# A nanobody against a Bacillus MpsC domain protein

The starting design is a nanobody that sits across helices of the MpsC domain-containing protein from Bacillus sp. SJS, holding on with all three binding loops. All structures and binding effects here come from computation, and none has been checked by experiment.

Target: MLFFYRGDRMSKGEMEDIISRLITKWEKEYLGRGPLQVKTSILDHAVLVVLKGVLTPAEQKISETESGLLSVKKIRAELVESGADELKQIVSSATGMEIMSFHTDISTRTGERVMVFLMG

Starting nanobody: QVQLVESGGALVQPGGSLRLSCAASGFNVRLSQVRWYRQAPGKEREWVAGMFPFILYISYEDSVKGRFTISRDDARNTVYLQMNSLKPEDTAVYYCNVRSGKEYWGQGTQVTVSS

The predicted pose of the binder on its target:
């Protein structure tokens, strides 16, 4: 079934792929590296993004201890929070949706991040 | 305040070239999907070209593929439309457009292709 978004005529799956690539680019530019995998799901009232492999080789090495992993989590939380307005702008502009809020968390055990963009 | 200002429209002979500019303020072109539309007299406004943030995806309406090129300069916060091999059918007012919740349009720039 085709899903149509503003801008270009796109299926839901094509838009999900575009958002995944945009978030990958943002992470590379903003954080200095991209994740290994990004998967996006567009829901009726939200955009859900799951990122895997978000740790750099240096962060992976430091994260071999519990103390090091907590330090990485703290730095990553501050960086992602400082970029929330840009992330909302990227998703809002790509989809044409009005994004009201952004929520995110990282699993220090798995090196995965979840991002949720809620619509008003 | 979001503002878009198009420029570069002119009268040109068939086969000629023009470069349109869209100067933006109040938002970051780098982070935005930017599109060009055109409207000929008595016709509906039609999509011409689009570019996603980070220049990730670029797409064109079929009749302009291979002749038109969308690009941008993030340092100047400006989007361009290079138009080559212009035809009389390309005569229109050209608009740039951004949507981020709300939809924003420039005032347009006139392109006329005529001998």
């Amino acid at each position: 079934m085709l899903f149509f978004y503003r801008g270009d005529r796109m299926s839901k799956g094509e838009m999900e792929d575009i958002i995944s690539r945009l978030i990958t680019k943002w992470e590379k530019e903003y954080l200095g590296r991209g994740p290994l995998q990004v998967k996006t799901s567009i829901l009726d009232h939200a955009v859900l993004v799951v990122l895997k492999g978000v740790l750099t080789p240096a962060e992976q090495k430091i994260s071999e201890t519990e103390s090091g992993l907590l330090s990485v989590k703290k730095i990553r939380a501050e960086l992602v929070e400082s970029g929330a307005d840009e992330l909302k702008q990227i998703v809002s502009s790509a989809t044409g949706m009005e994004i009201m809020s952004f929520h995110t968390d990282i699993s220090t055990r798995t090196g995965e991040r979840v991002m949720v963009f809620l619509m008003g | 305040q979001v503002q878009l200002v198009e420029s570069g429209g002119a009268l040109v002979q068939p086969g000629g070239s023009l470069r349109l500019s869209c100067a933006a303020s109040g938002f970051n072109v780098r982070l935005s999907q930017v599109r060009w539309y055109r409207q000929a007299p008595g016709k509906e406004r039609e999509w011409v070209a689009g570019m996603f943030p980070f220049i990730l995806y670029i797409s064109y309406e079929d009749s302009v593929k291979g002749r038109f090129t969308i690009s941008r300069d993030d340092a100047r916060n400006t989007v361009y439309l290079q138009m080559n091999s212009l035809k009389p059918e390309d005569t229109a007012v050209y608009y740039c457009n951004v949507r981020s919740g709300k939809e924003y349009w420039g005032q347009g720039t006139q392109v006329t292709v005529s001998s």

Numbering is sequential along each chain and follows no antibody scheme. CDR2 rests on the target's Ile18, Leu22 and Trp26, CDR1 lies along its Glu86 to Ala94, and CDR3 meets its Ser92 to Gly96. Each trial changes the nanobody and is compared with the reference, the best design so far.

## CDR1 and CDR2 on the helices

What follows from changing phenylalanine 27 to arginine and arginine 30 to glutamate? Phe27 grazes target Gln89, and Arg30 forms salt bridges with target Glu29 and Glu86. The pair is predicted to weaken binding greatly, and no reliable pose emerges. Placing an acid beside two others probably contributes.

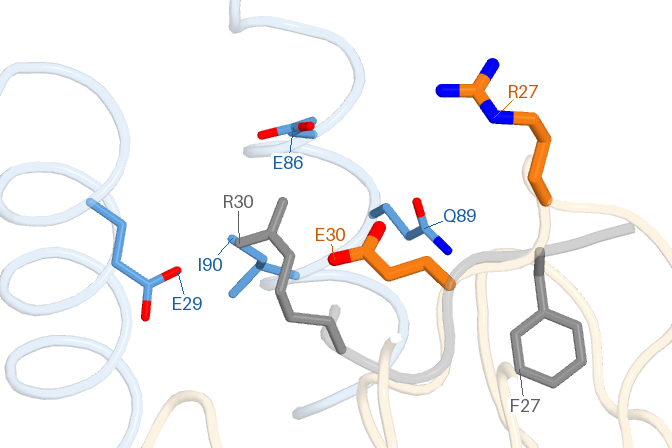
Arginine 30 to glutamate and phenylalanine 27 to arginine, overlaid on the reference pose near Glu29, Glu86 and Gln89, with old side chains gray, new ones orange and target residues blue. Here and below, any dashes link polar atoms that lie close in one sampled model; the text goes by what most predictions agree on, which may be fewer bonds.

How do phenylalanine 52 to glutamate and tyrosine 57 to tryptophan fare? Phe52 packs against target Met10, Ile18 and Ala94, while Tyr57 hydrogen-bonds to Asp17 and Arg21. The variant scores far below the reference. Glu52 touches only target Tyr5, and Trp57 meets Arg6 and Ile18 without those bonds. A charge likely suits this oily patch poorly.

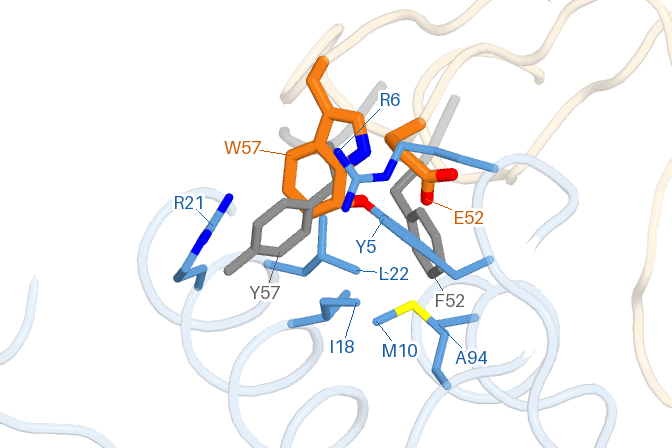
Phenylalanine 52 to glutamate and tyrosine 57 to tryptophan, near target Tyr5, Ile18 and Arg21.

What about leucine 31 to valine with phenylalanine 52 to arginine? Leu31 lies on target Glu86, Gln89 and Ile90, and Phe52 on the Ile18 patch. These changes are predicted to be very damaging, leaving the placement uncertain. Both may sacrifice nonpolar packing.

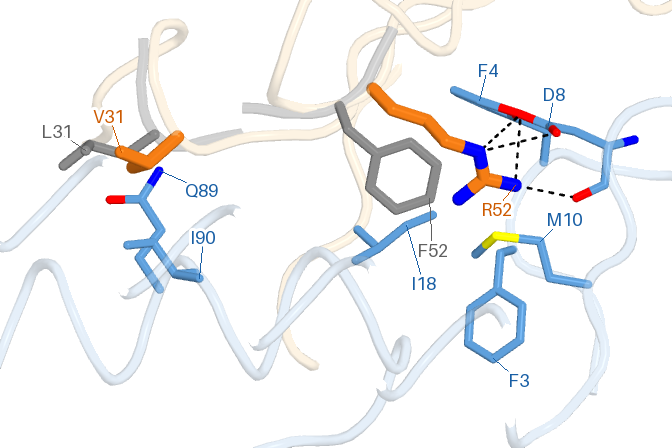
Leucine 31 to valine and phenylalanine 52 to arginine, near target Met10, Ile18 and Ile90.

What happens with arginine 30 to serine and proline 53 to phenylalanine? Arg30 pairs with the two target glutamates, and Pro53 touches target Leu22. Predicted binding weakens sharply, with no dependable pose. Serine cannot make salt bridges, and phenylalanine may crowd the helix.

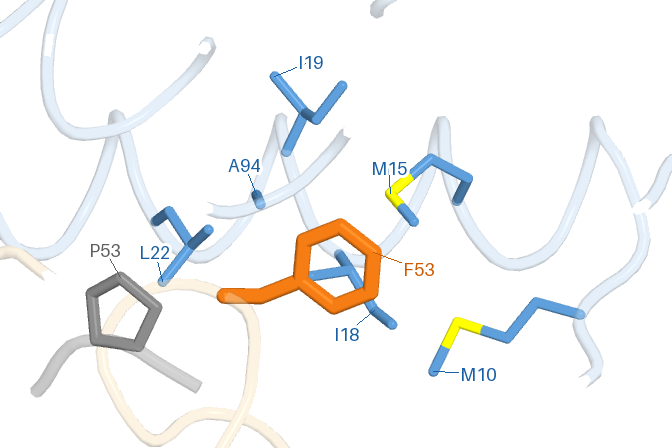
Proline 53 to phenylalanine, overlaid on the reference pose near target Ile18, Leu22 and Ala94.

How does the design take leucine 31 to lysine and serine 32 to proline? Leu31 covers target Ile90, while Ser32 brushes Gln89 and Ser93. It scores far below the reference and finds no convincing position. Proline may distort CDR1, or lysine may fit Ile90 poorly.

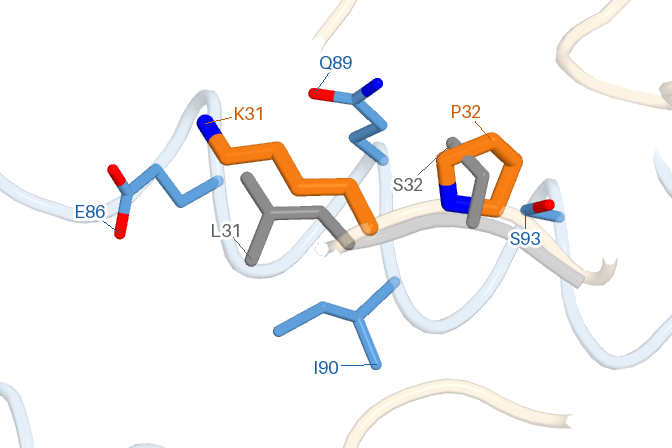
Leucine 31 to lysine and serine 32 to proline, overlaid on the reference pose near target Ile90 and Ser93.

What comes of leucine 31 to methionine and arginine 35 to tyrosine? Leu31 rests on the target's Ile90 helix, whereas Arg35 has no lasting partner. A large loss of binding is predicted, and the pose is unresolved. Contacts do not explain it, since methionine resembles leucine.

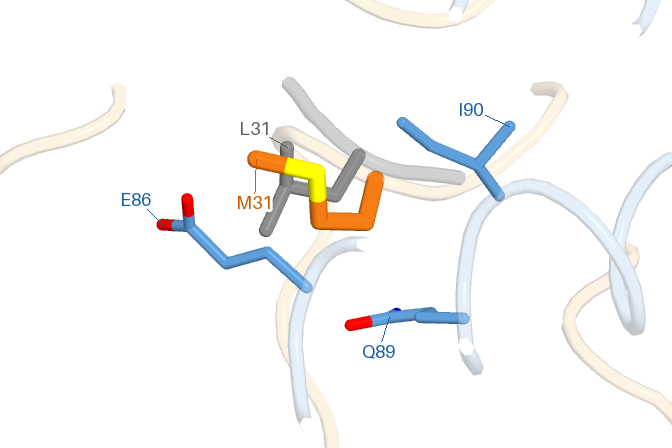
Leucine 31 to methionine, near target Glu86, Gln89 and Ile90.

## Around the target's Ile18 and Ile90

Where do leucine 31 to phenylalanine and arginine 99 to serine lead? Leu31 packs on the Ile90 helix, and Arg99 touches target Gly96 and bonds to Ser93 through its backbone. The pair is predicted to be tolerated, and the reference stays. Phe31 keeps all of leucine's partners, while Ser99 only skims the target. Position 31 apparently has room for a nonpolar ring.

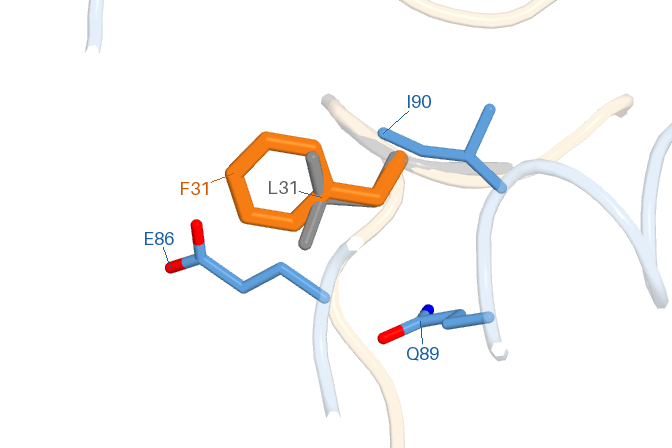
Leucine 31 to phenylalanine, near target Glu86, Gln89 and Ile90.

What do serine 32 to threonine and phenylalanine 52 to arginine do? Ser32 lightly touches target Gln89 and Ser93, and Phe52 covers Met10, Ile18 and Ala94. The result scores far below the reference, without a trustworthy pose. Both Arg52 variants behave this way, which casts suspicion on the charge.

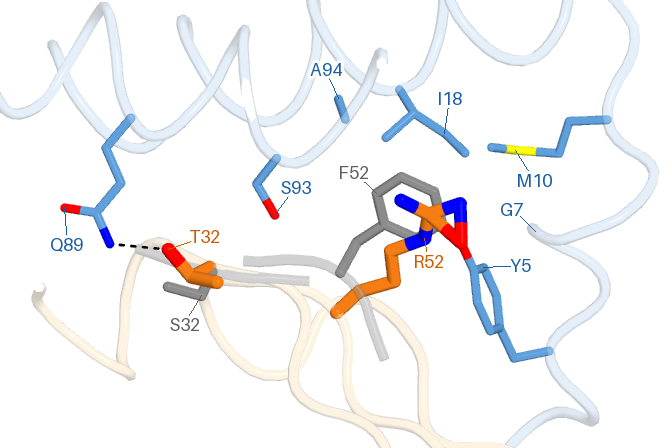
Serine 32 to threonine and phenylalanine 52 to arginine, near target Ile18, Ser93 and Ala94.

What is the effect of phenylalanine 52 to serine and tyrosine 57 to histidine? Both original rings touch target Ile18, and Tyr57 bonds to Asp17 and Arg21. This is predicted to weaken binding. Ser52 bonds to target Tyr5, His57 packs on Arg6, and the binder's Gln33, Trp47 and Ser59 bond to Arg6's backbone. These loop contacts seemingly cannot replace the hold on the helix.

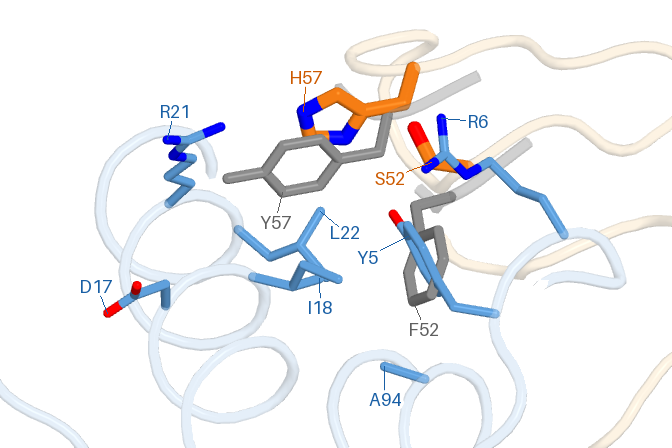
Phenylalanine 52 to serine and tyrosine 57 to histidine, near target Tyr5, Arg6, Ile18 and Arg21.

How about phenylalanine 52 to tryptophan and valine 98 to proline? Phe52 occupies the Ile18 patch, and Val98 grazes target Ser93. The variant scores about level with the reference and does not replace it. Trp52 retains target Ile18 and Ala94 and reaches Tyr5 and Met15, while Pro98 makes no stable contact. A large aromatic seems to preserve the packing.

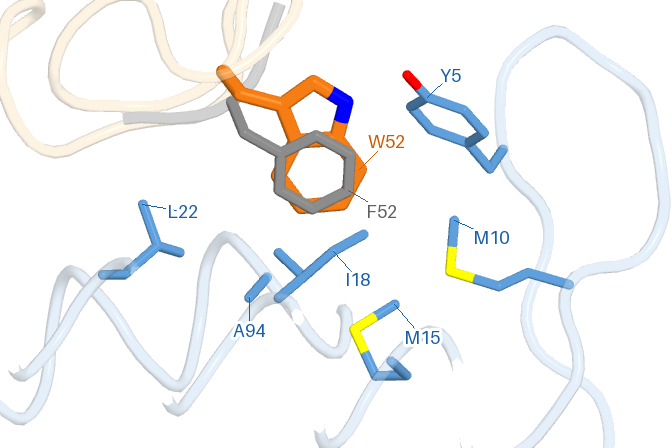
Phenylalanine 52 to tryptophan, near target Tyr5, Met15, Ile18 and Ala94.

What results from leucine 31 to histidine and glutamate 103 to lysine? Leu31 contacts target Glu86, Gln89 and Ile90, while Glu103 stays clear. The combination is predicted to be damaging. His31 loses Gln89, Lys103 finds no partner, and the binder's Phe54 leaves target Leu22. A polar ring may pack less well at position 31.

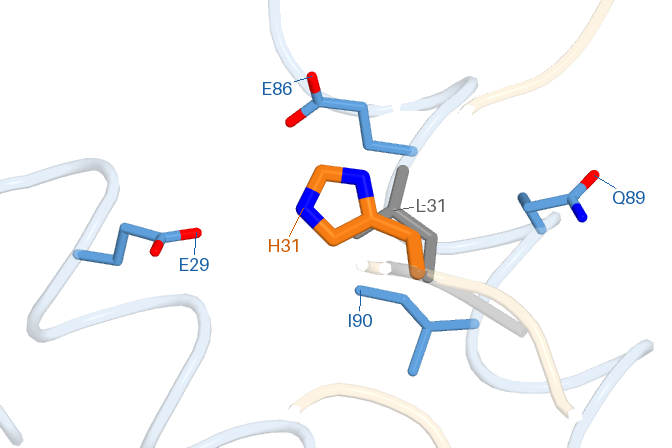
Leucine 31 to histidine, near target Glu86, Gln89 and Ile90.

## The helix end at the target's Ser93

How do glutamine 33 to histidine and arginine 99 to tyrosine compare? Both old residues bond to target Ser93 through their backbones, and Gln33's side chain bonds to the backbone of Ser93 and Ala94. Predicted binding is essentially unchanged, so the reference stands. His33 drops the side-chain bonds, while Tyr99 keeps arginine's contacts. The surviving backbone bonds may be enough here.

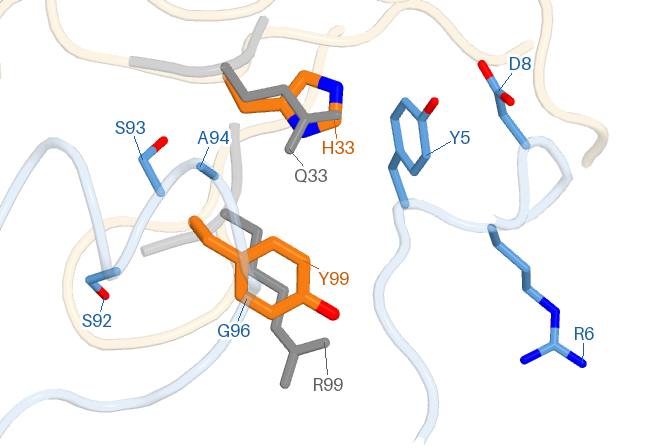
Glutamine 33 to histidine and arginine 99 to tyrosine, near target Ser93, Ala94 and Gly96.

What follows from glutamine 33 to glutamate and glycine 101 to arginine? Gln33 bonds to target Ser93 and Ala94, and Gly101's backbone to Ser92. The design scores far below the reference. Glu33 touches target Tyr5 but loses glutamine's side-chain bonds. Arg101 bonds to target Ile99's backbone yet sits near Lys88, so repulsion may contribute.

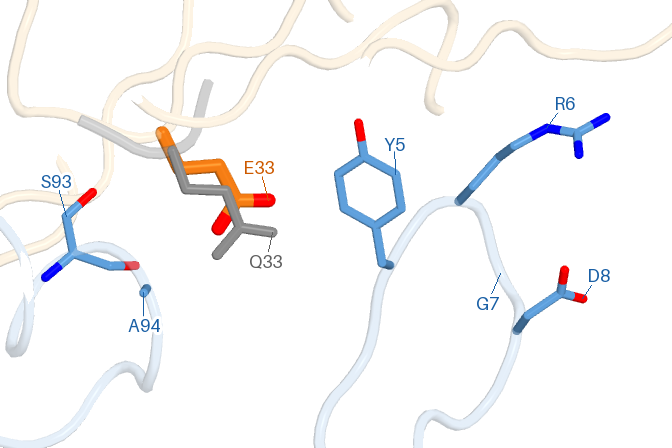
Glutamine 33 to glutamate, near target Tyr5, Ser93 and Ala94.

What about arginine 35 to aspartate and serine 100 to tyrosine? Arg35 has no steady partner, and Ser100 rests on target Ser93. They are predicted to weaken binding severely. Asp35 stays out of contact, Tyr100 moves to target Gln89, and the binder's Gln33 and Phe52 both lose Ala94. Either change could have unsettled this region.

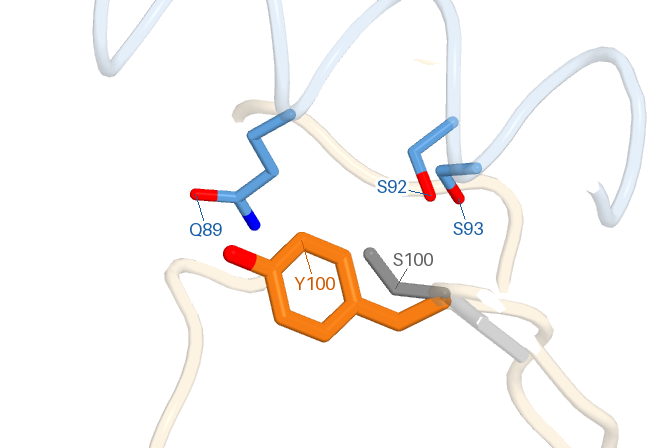
Serine 100 to tyrosine, near target Gln89, Ser92 and Ser93.

## The Trp26 patch and the interface rim

How do phenylalanine 27 to proline and phenylalanine 54 to tyrosine fare? Phe27 brushes target Gln89, and Phe54 nestles among Leu22, Lys25, Trp26, Glu29 and Ile90. The pair is predicted to be highly damaging, with no clear pose. Burying a hydroxyl may be costly, or CDR1 may need Phe27 for its shape.

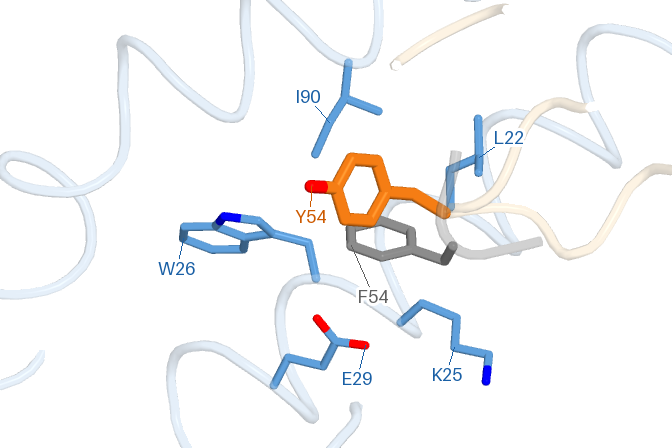
Phenylalanine 54 to tyrosine, overlaid on the reference pose near target Leu22, Trp26 and Ile90.

What happens with leucine 31 to methionine and arginine 35 to lysine? Leu31 lies on the Ile90 helix, and Arg35 makes no regular contact. The variant scores below the reference. Met31 keeps leucine's partners and Lys35 grazes target Phe4, but the binder's Gln33 loses its side-chain bonds. Arg35 may support the interface indirectly, though it is never changed alone.

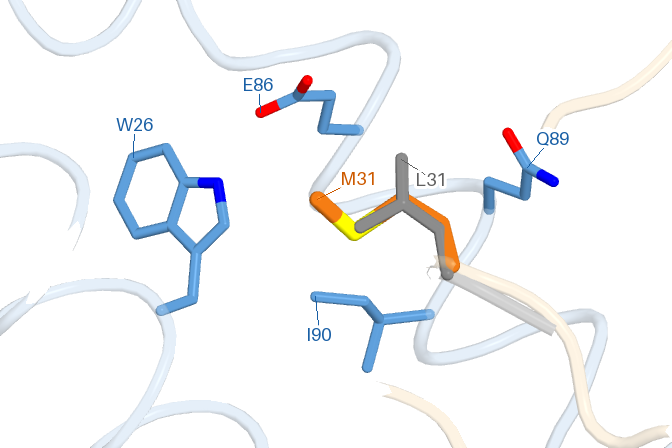
Leucine 31 to methionine, near target Trp26, Glu86, Gln89 and Ile90.

What do asparagine 28 to leucine and glutamine 33 to aspartate bring? Asn28 skims target Gln89, and Gln33 bonds to Ser93 and Ala94. Weaker binding is predicted. Leu28 gains a backbone bond to target Gln89, while Asp33 touches Tyr5 and keeps only its backbone bond to Ser93. Like glutamate, aspartate probably sits poorly near backbone carbonyls.

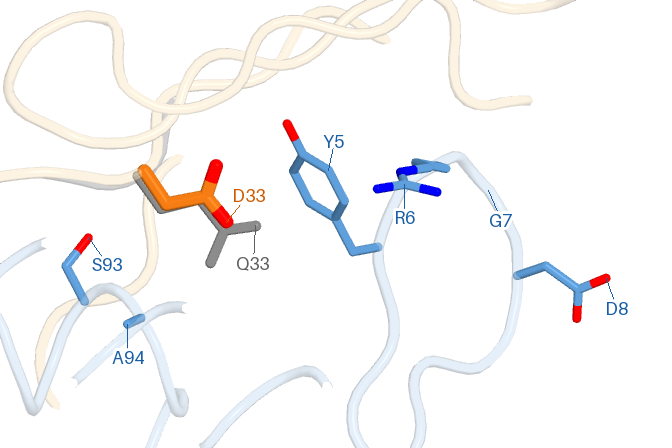
Glutamine 33 to aspartate, near target Tyr5, Ser93 and Ala94.

Where do isoleucine 55 to leucine and glycine 101 to asparagine lead? Ile55 has no steady contact, and Gly101's backbone bonds to target Ser92. This design scores above the reference and takes its place, carrying both changes forward. Asn101 trades that bond for packing on target Glu98. Leu55 remains out of contact, but neighboring CDR2 residues gain target Leu22, Lys25 and Tyr5. The loop may seat better, though neither change can be credited alone.

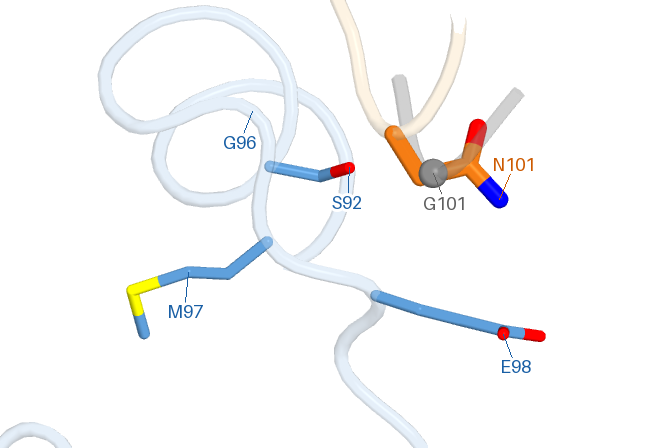
Glycine 101 to asparagine, near target Ser92, Gly96 and Glu98.

What comes of phenylalanine 54 to leucine and arginine 99 to phenylalanine? Phe54 spans target Leu22, Lys25, Trp26, Glu29 and Ile90, and Arg99 now has only its backbone bond to Ser93. The pair is predicted to strengthen binding, and both are kept. Leu54 retains target Lys25, Trp26 and Ile90, while Phe99 keeps the bond and adds Gly96 and Met97. CDR2 gives up its recent Leu22 and Lys25 contacts, but Pro53 gains target Ile90 and Ala94. Closer nonpolar packing is a plausible reason.

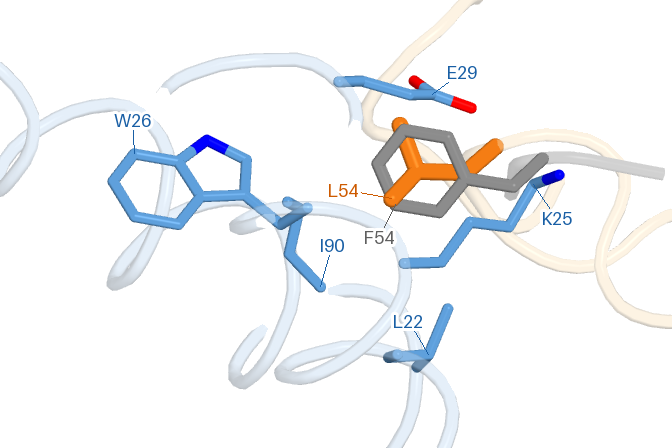
Phenylalanine 54 to leucine, near target Lys25, Trp26 and Ile90.

## What the target wants

The best design carries Leu54, Leu55, Phe99 and Asn101. It scores far above the start, and its interface is modeled with confidence.

Final nanobody: QVQLVESGGALVQPGGSLRLSCAASGFNVRLSQVRWYRQAPGKEREWVAGMFPLLLYISYEDSVKGRFTISRDDARNTVYLQMNSLKPEDTAVYYCNVFSNKEYWGQGTQVTVSS

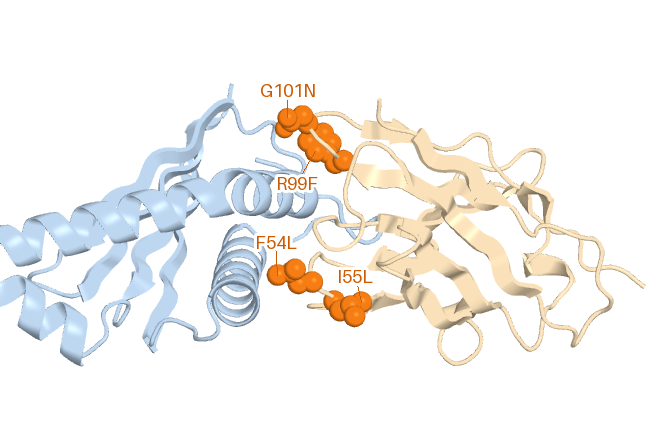
The final complex, with the target pale blue, the binder pale orange and the changed side chains as orange spheres.

The predictions favor a nonpolar center: a large aromatic at binder position 52 over target Ile18 and Ala94, Pro53 against Leu22, Leu54 beside Trp26, and leucine or phenylalanine at 31 on Ile90. Around it, they favor binder Arg30 between target Glu29 and Glu86, Tyr57 bonding to Arg21, and a neutral residue at 33 meeting Ser93. In CDR3, Phe99 and Asn101 suit the target loop from Gly96 to Glu98.

They disfavor charged or small residues at binder position 52, acids at 33, arginine at 101 near target Lys88, and replacing Phe27, Arg30 or Arg35. Since every trial combines two changes, these preferences remain inferences.